Client: The target is 50S ribosomal protein L34e from a Candidatus Bathyarchaeota archaeon: MMGITIVEYWPKSRFKVPNPVCDLCSTPLTDFPAPVVIHPFDYIMMRFMGNRLVGGYIMRGGLAMCRKCFETVMKELREKGETIIER

The starting binder is a nanobody: EVQLVESGGGLVQPGGSLRLSCAASGRTFGIYAMAWFRQAPGQEREFVAGISPRGNSTLYADSVRGRFTNSRDNSKNTLYLQMNSLRAEDTAVYYCAAEFRLFGPGPFRVGSMDYWGQGTLVTVSS

Which site are we considering?

Consultant: A helical stretch of the target from K68 to K80, with nearby strand residues V37, I38 and L63 and loop residues including D23 to S26 and H39. Numbering is sequential along each chain, with no antibody scheme. Nothing is measured in a lab: structures are computed, and each effect is judged from the predicted interface. Each candidate is built on the template, the best design so far. Initially that is the starting nanobody, which has no reliable pose, so its contacts are unknown.

Client: Assess whether Y32W, R54Y, F100L and F103Y, spanning all three CDR loops, damage binding.

Consultant: They do; predicted binding suffers. Each adds, removes or alters an aromatic ring, but with no dependable pose, none can be singled out.

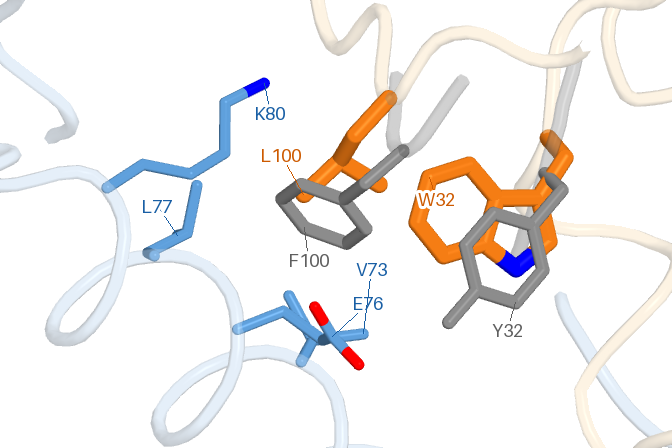
F100L and Y32W near target V73, E76, L77 and K80, with old side chains gray, new ones orange and target residues blue. These views use one predicted model apiece and draw its polar contacts as dashes; the text goes by what most predictions agree on, which may be fewer bonds.

Client: What's the verdict on L102F, in CDR3?

Consultant: Unfavourable, with weaker predicted binding. A rigid ring may suit this position less than branched leucine, though the pose remains uncertain.

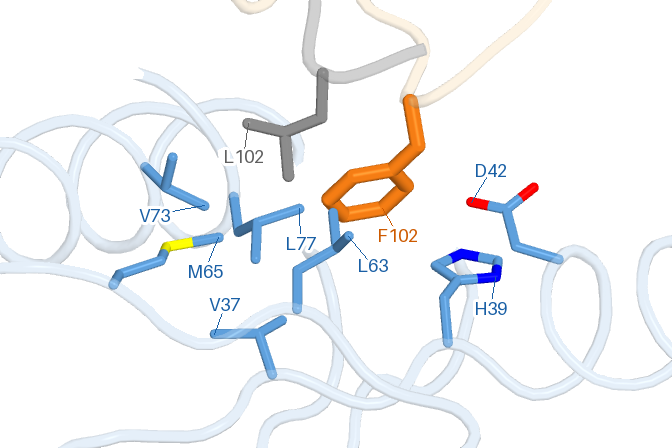
L102F near target V37, L63, V73 and L77.

Client: Is binding lower or higher when L102F comes with M34L in CDR1 and G106P and M113I in CDR3?

Consultant: Lower, as modelled. Proline restricts the backbone and both methionines become branched residues, but no trustworthy contacts explain the result.

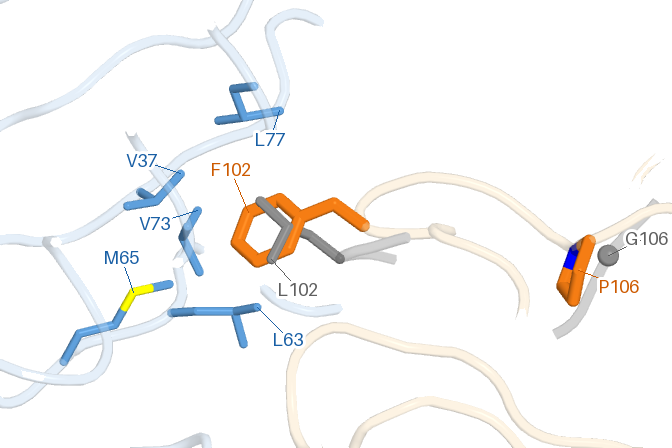
L102F and G106P with target V37, L63, M65, V73 and L77.

Client: Would I31V, in CDR1, be preferred over the template?

Consultant: No; neither is predicted to bind better. Trimming one carbon leaves the pose unresolved, and the template stays.

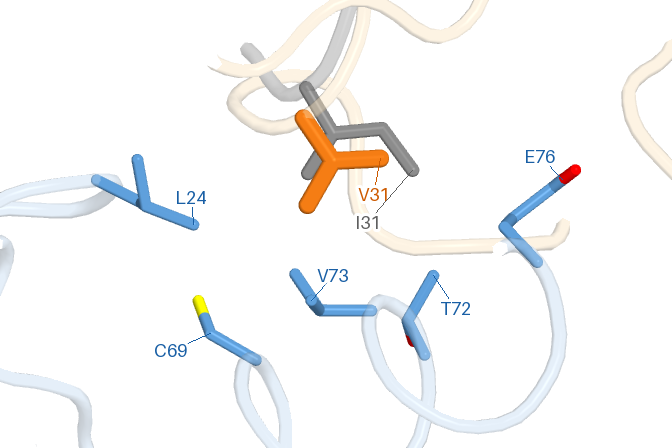
I31V near target L24, C69, T72 and V73.

Client: Does L102V damage binding?

Consultant: It does; computed binding suffers, again without a settled pose. Since both smaller valine and larger phenylalanine lose, leucine's size and shape may matter.

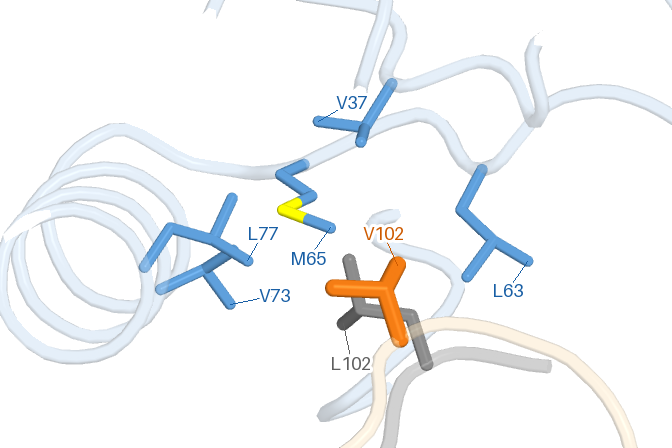
L102V near target L63, V73 and L77.

Client: What's the verdict on Y32N, R54T, F100W and F103I together?

Consultant: Unfavourable, with weaker binding expected. Three side chains shrink and one grows, and the uncertain placement cannot show which matters.

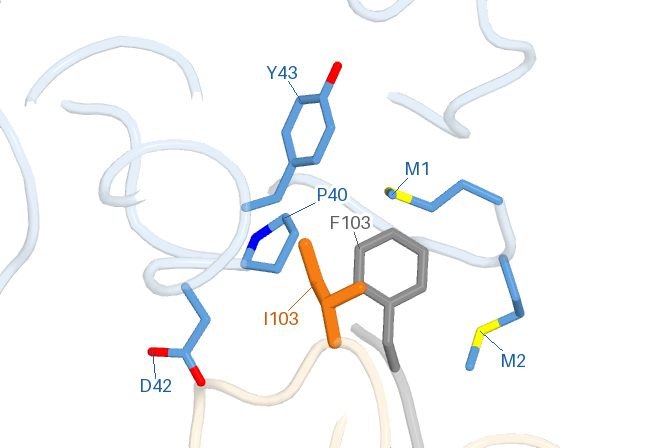
F103I near target P40, D42 and Y43, with the old binder laid onto the new pose.

Client: Is binding lower or higher after I31L, R54S, F100L and S112D?

Consultant: Lower, by prediction. Losing arginine and gaining aspartate makes the loops more negative, but no reliable contacts tie the result to charge.

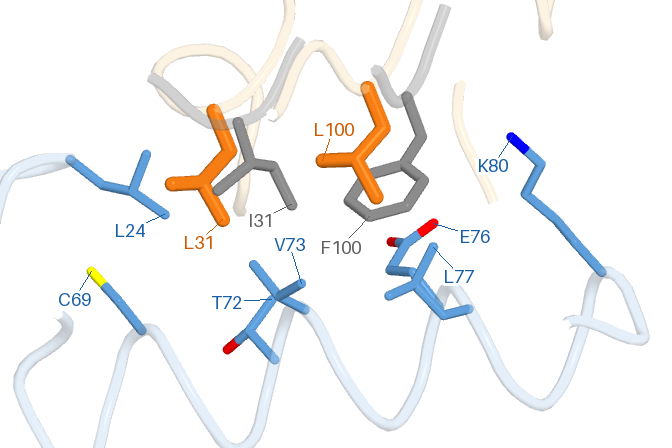
F100L and I31L near target C69, T72, V73 and L77.

Client: Would a candidate with I31L, M34L, L102F and G106P be preferred?

Consultant: No, the template is predicted to bind better. The pose stays doubtful. L102F loses alone and may contribute here.

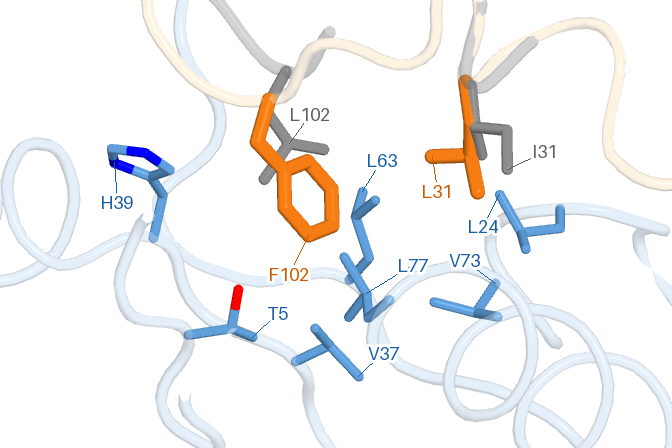
L102F and I31L near target L24, L63 and V73, with the old binder laid onto the new pose.

Client: Assess whether Y32W, R54F, F103R and D114L damage binding.

Consultant: They do; modelled binding suffers. Two charged positions turn hydrophobic and an aromatic one turns charged, with no firm pose to separate the effects.

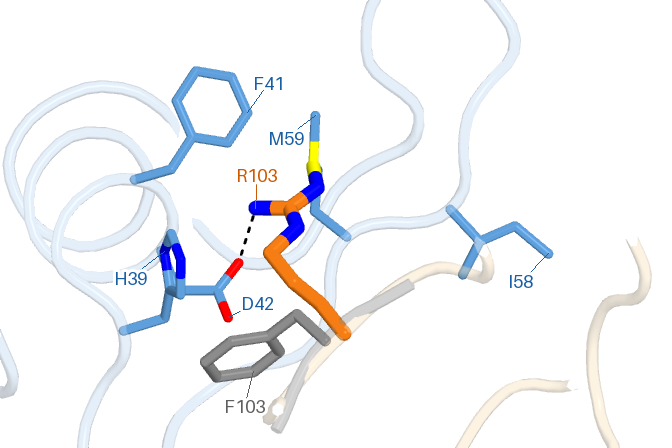
F103R near target H39, F41 and D42, with the old binder laid onto the new pose.

Client: What's the verdict on R54K, in CDR2?

Consultant: Neutral. Predicted binding is about the same, so the template stays. The pose is still unclear, but keeping the positive charge may explain the tolerance.

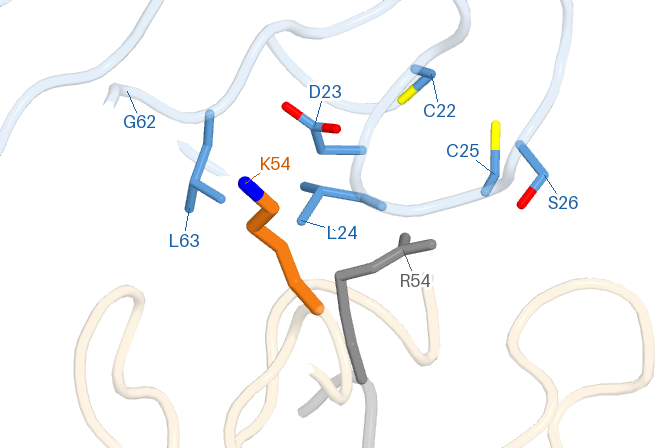
R54K near target D23, L24, C25 and S26.

Client: Is binding lower or higher after F103L, in CDR3?

Consultant: Lower, as computed, with no dependable contacts. Leucine is also hydrophobic, so that property alone seems insufficient here.

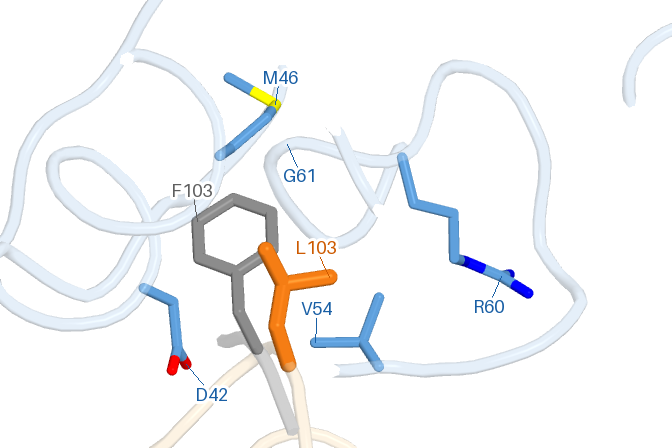
F103L near target D42, M46 and R60, with the old binder laid onto the new pose.

Client: Would F103H, which keeps a ring, be preferred?

Consultant: No, the template has better predicted binding. Histidine is smaller and more polar. Together with F103L, this suggests a preference for a large nonpolar ring, though neither candidate is placed reliably.

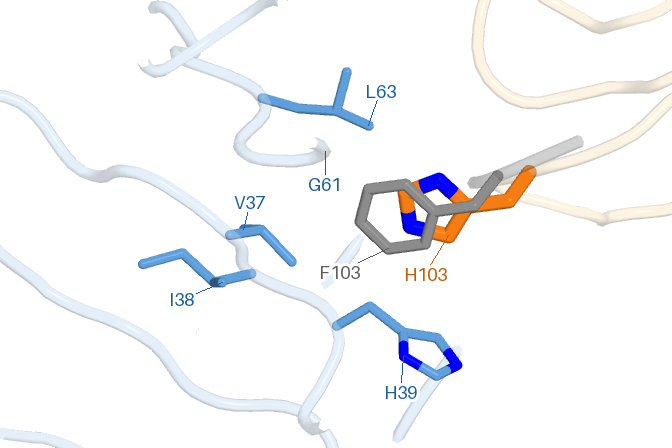
F103H near target V37, I38, H39 and L63.

Client: Assess whether G30S in CDR1, P53R and R54K in CDR2, and G106L in CDR3 damage binding.

Consultant: They don't; predicted binding improves greatly, and this candidate becomes the template. It also has a credible pose. Binder R53 rests against target L24, binder S30 grazes target L24 and C25, and binder K54 brushes target D23, L24 and S26. Binder L106 makes no consistent contact.

Arginine's long hydrocarbon stem can cover a leucine, and replacing two glycines and a proline may reshape the loops so that existing side chains fit. No single substitution earns the credit; only R54K has been tried alone, and it is neutral on the starting nanobody.

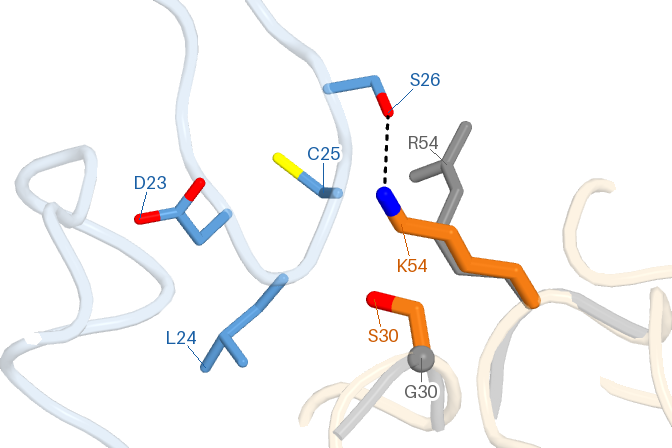
R54K and G30S near target D23, L24, C25 and S26, with the old binder laid onto the new pose.

Client: In this template, binder T28 lies against target K68 and T72, hydrogen bonding to the latter, while binder S30 grazes the target loop. Binder F100 meets target V73, E76, L77 and K80, and binder F103 covers target V37, I38, H39 and L63. What's the verdict on T28S, S30Y, F100N and F103R?

Consultant: Unfavourable, with far weaker predicted binding and no reliable pose. Putting polar asparagine and charged arginine where two rings cover largely nonpolar surfaces is a plausible cause, although the CDR1 substitutions could contribute too.

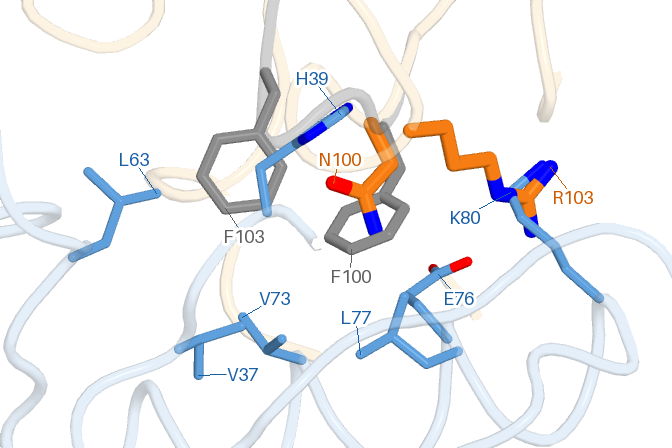
F103R and F100N near target V37, L63, V73 and L77, with the candidate laid onto the earlier design's pose.

Client: Binder M113, in CDR3, has no persistent target contact. Is binding lower or higher after M113I?

Consultant: Much lower, as modelled. Isoleucine makes no steady contact either, but the interface shifts. Binder S30 and R53 gain hydrogen bonds to the backbones of target L24 and D23, respectively. Meanwhile, packing is lost between binder I31 and target C69, binder L102 and target L77, and binder Y115 and target E76. Methionine may support the shape of CDR3 in a way that stiffer, branched isoleucine cannot, and the new bonds apparently don't compensate.

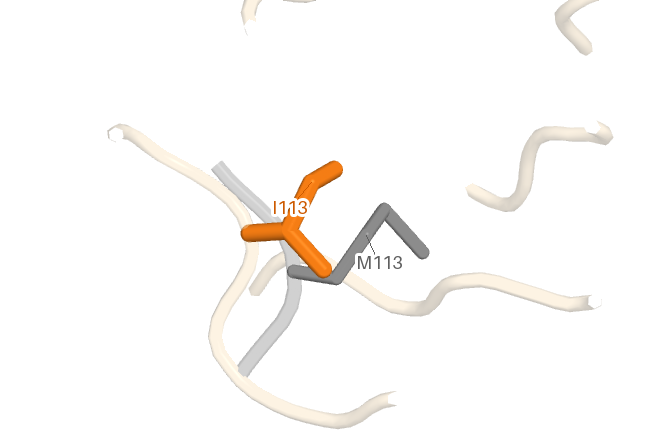
M113I, with no target residue close enough to be drawn.

Client: Binder L102 nestles against target L63, V73 and L77. Would L102W be preferred over the template?

Consultant: No, the template is expected to bind far better, and the candidate has no settled pose. Tryptophan is probably too bulky for this hydrophobic patch. With phenylalanine and valine also losing on the starting nanobody, the position seems to need a close fit.

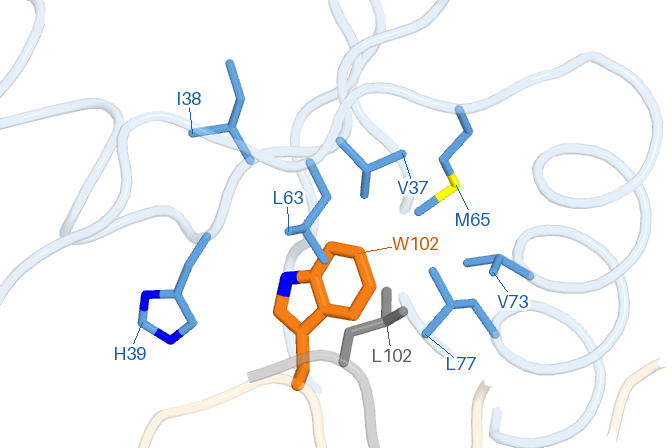
L102W near target V37, L63, M65, V73 and L77.

Client: Binder Y115, in CDR3, leans on target E76 and hydrogen bonds to it. Does Y115L damage binding?

Consultant: It does; predicted binding suffers badly, and the pose becomes uncertain. Leucine offers neither a hydroxyl for the carboxylate nor a flat ring for packing, and either loss could be responsible.

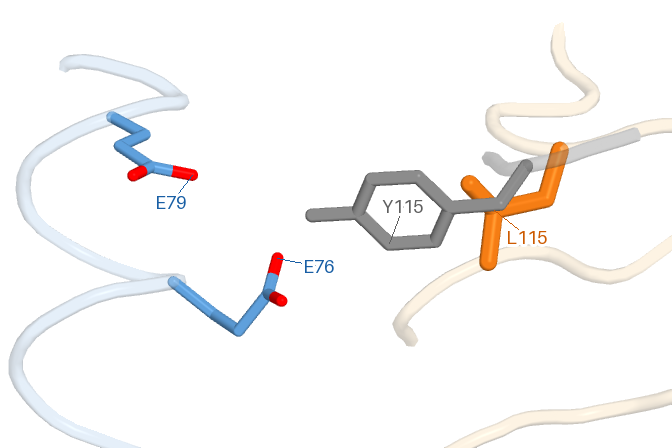
Y115L near target E76 and E79.

Client: Binder T28, in CDR1, touches target K68 and T72 and hydrogen bonds to that threonine. What's the verdict on T28W?

Consultant: Unfavourable, with much weaker computed binding. No trustworthy pose remains. Tryptophan removes the hydroxyl and probably crowds the helix where a small polar residue fits.

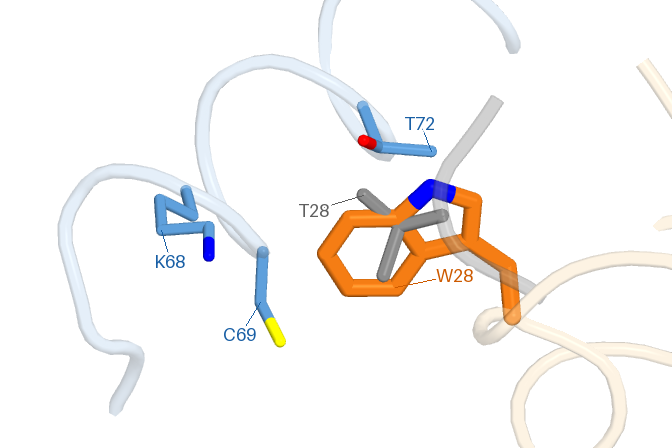
T28W near target K68, C69 and T72.

Client: Binder I31 contacts target L24, C69, T72 and V73. Is binding lower or higher after I31V on this template?

Consultant: Higher, by prediction, and this candidate becomes the template. Valine keeps target C69, T72 and V73 but gives up L24. Binder R27 gains packing against target K75, and binder Y32 against target T72. The shorter side chain may let CDR1 settle closer to the helix. The same substitution is neutral on the starting nanobody, perhaps because such a small adjustment only pays once the pose is established.

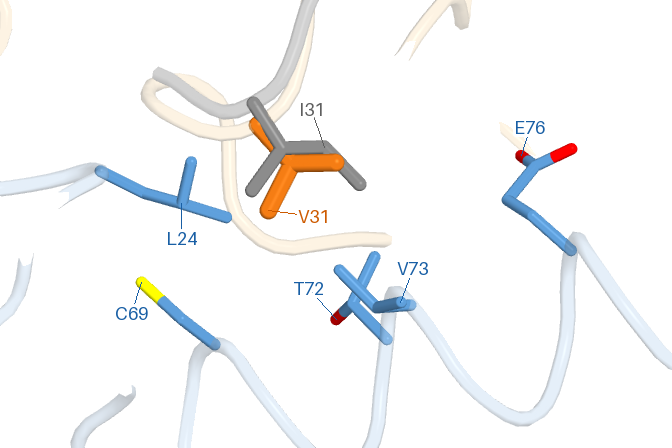
I31V near target L24, C69, T72, V73 and E76.

Client: Which design is best overall?

Consultant: The one carrying G30S, I31V, P53R, R54K and G106L: EVQLVESGGGLVQPGGSLRLSCAASGRTFSVYAMAWFRQAPGQEREFVAGISRKGNSTLYADSVRGRFTNSRDNSKNTLYLQMNSLRAEDTAVYYCAAEFRLFGPLPFRVGSMDYWGQGTLVTVSS

Its predicted binding is far better than the starting nanobody's, with moderate confidence in the modelled interface.

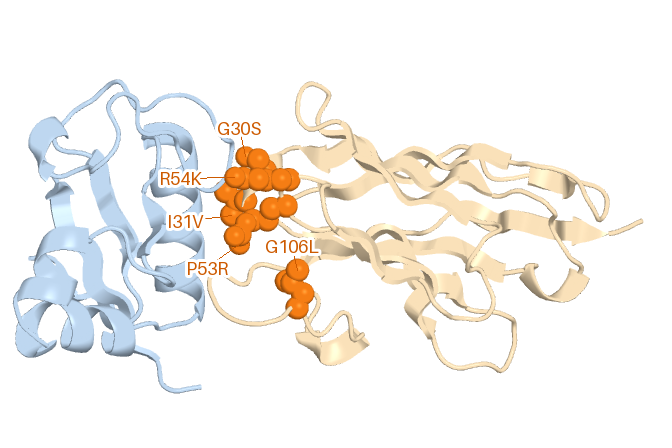
The whole final complex, with the target pale blue, the binder pale orange and side chains that differ from the start as orange spheres.

Client: What does this target want from a binder?

Consultant: The predictions favour a hydrophobic centre supplied by CDR3: leucine at 102 against target L63, V73 and L77, phenylalanine at 103 over target V37 to H39, G61 and L63, and phenylalanine at 100 along the helix. The last is less certain, since it is never changed alone.

Around that centre, they favour polar partners for the helix. Binder Y32 and Y115 hydrogen bond to target E76, and binder T28 to target T72. Binder R27 forms salt bridges with target E76 and E79, as binder D114 does with target K80. Of these, only binder T28 and Y115 are tested individually. Compact valine suits binder position 31, while binder S30 and R53 meet target C25 and L24, respectively, though their benefit is seen only as a set with binder K54 and L106.

The predictions argue against tryptophan at binder position 28, resizing 102, shrinking 103 or making it polar, and trading the tyrosine at 115 for leucine. They also favour keeping binder M113, which appears to support the interface without steadily touching the target.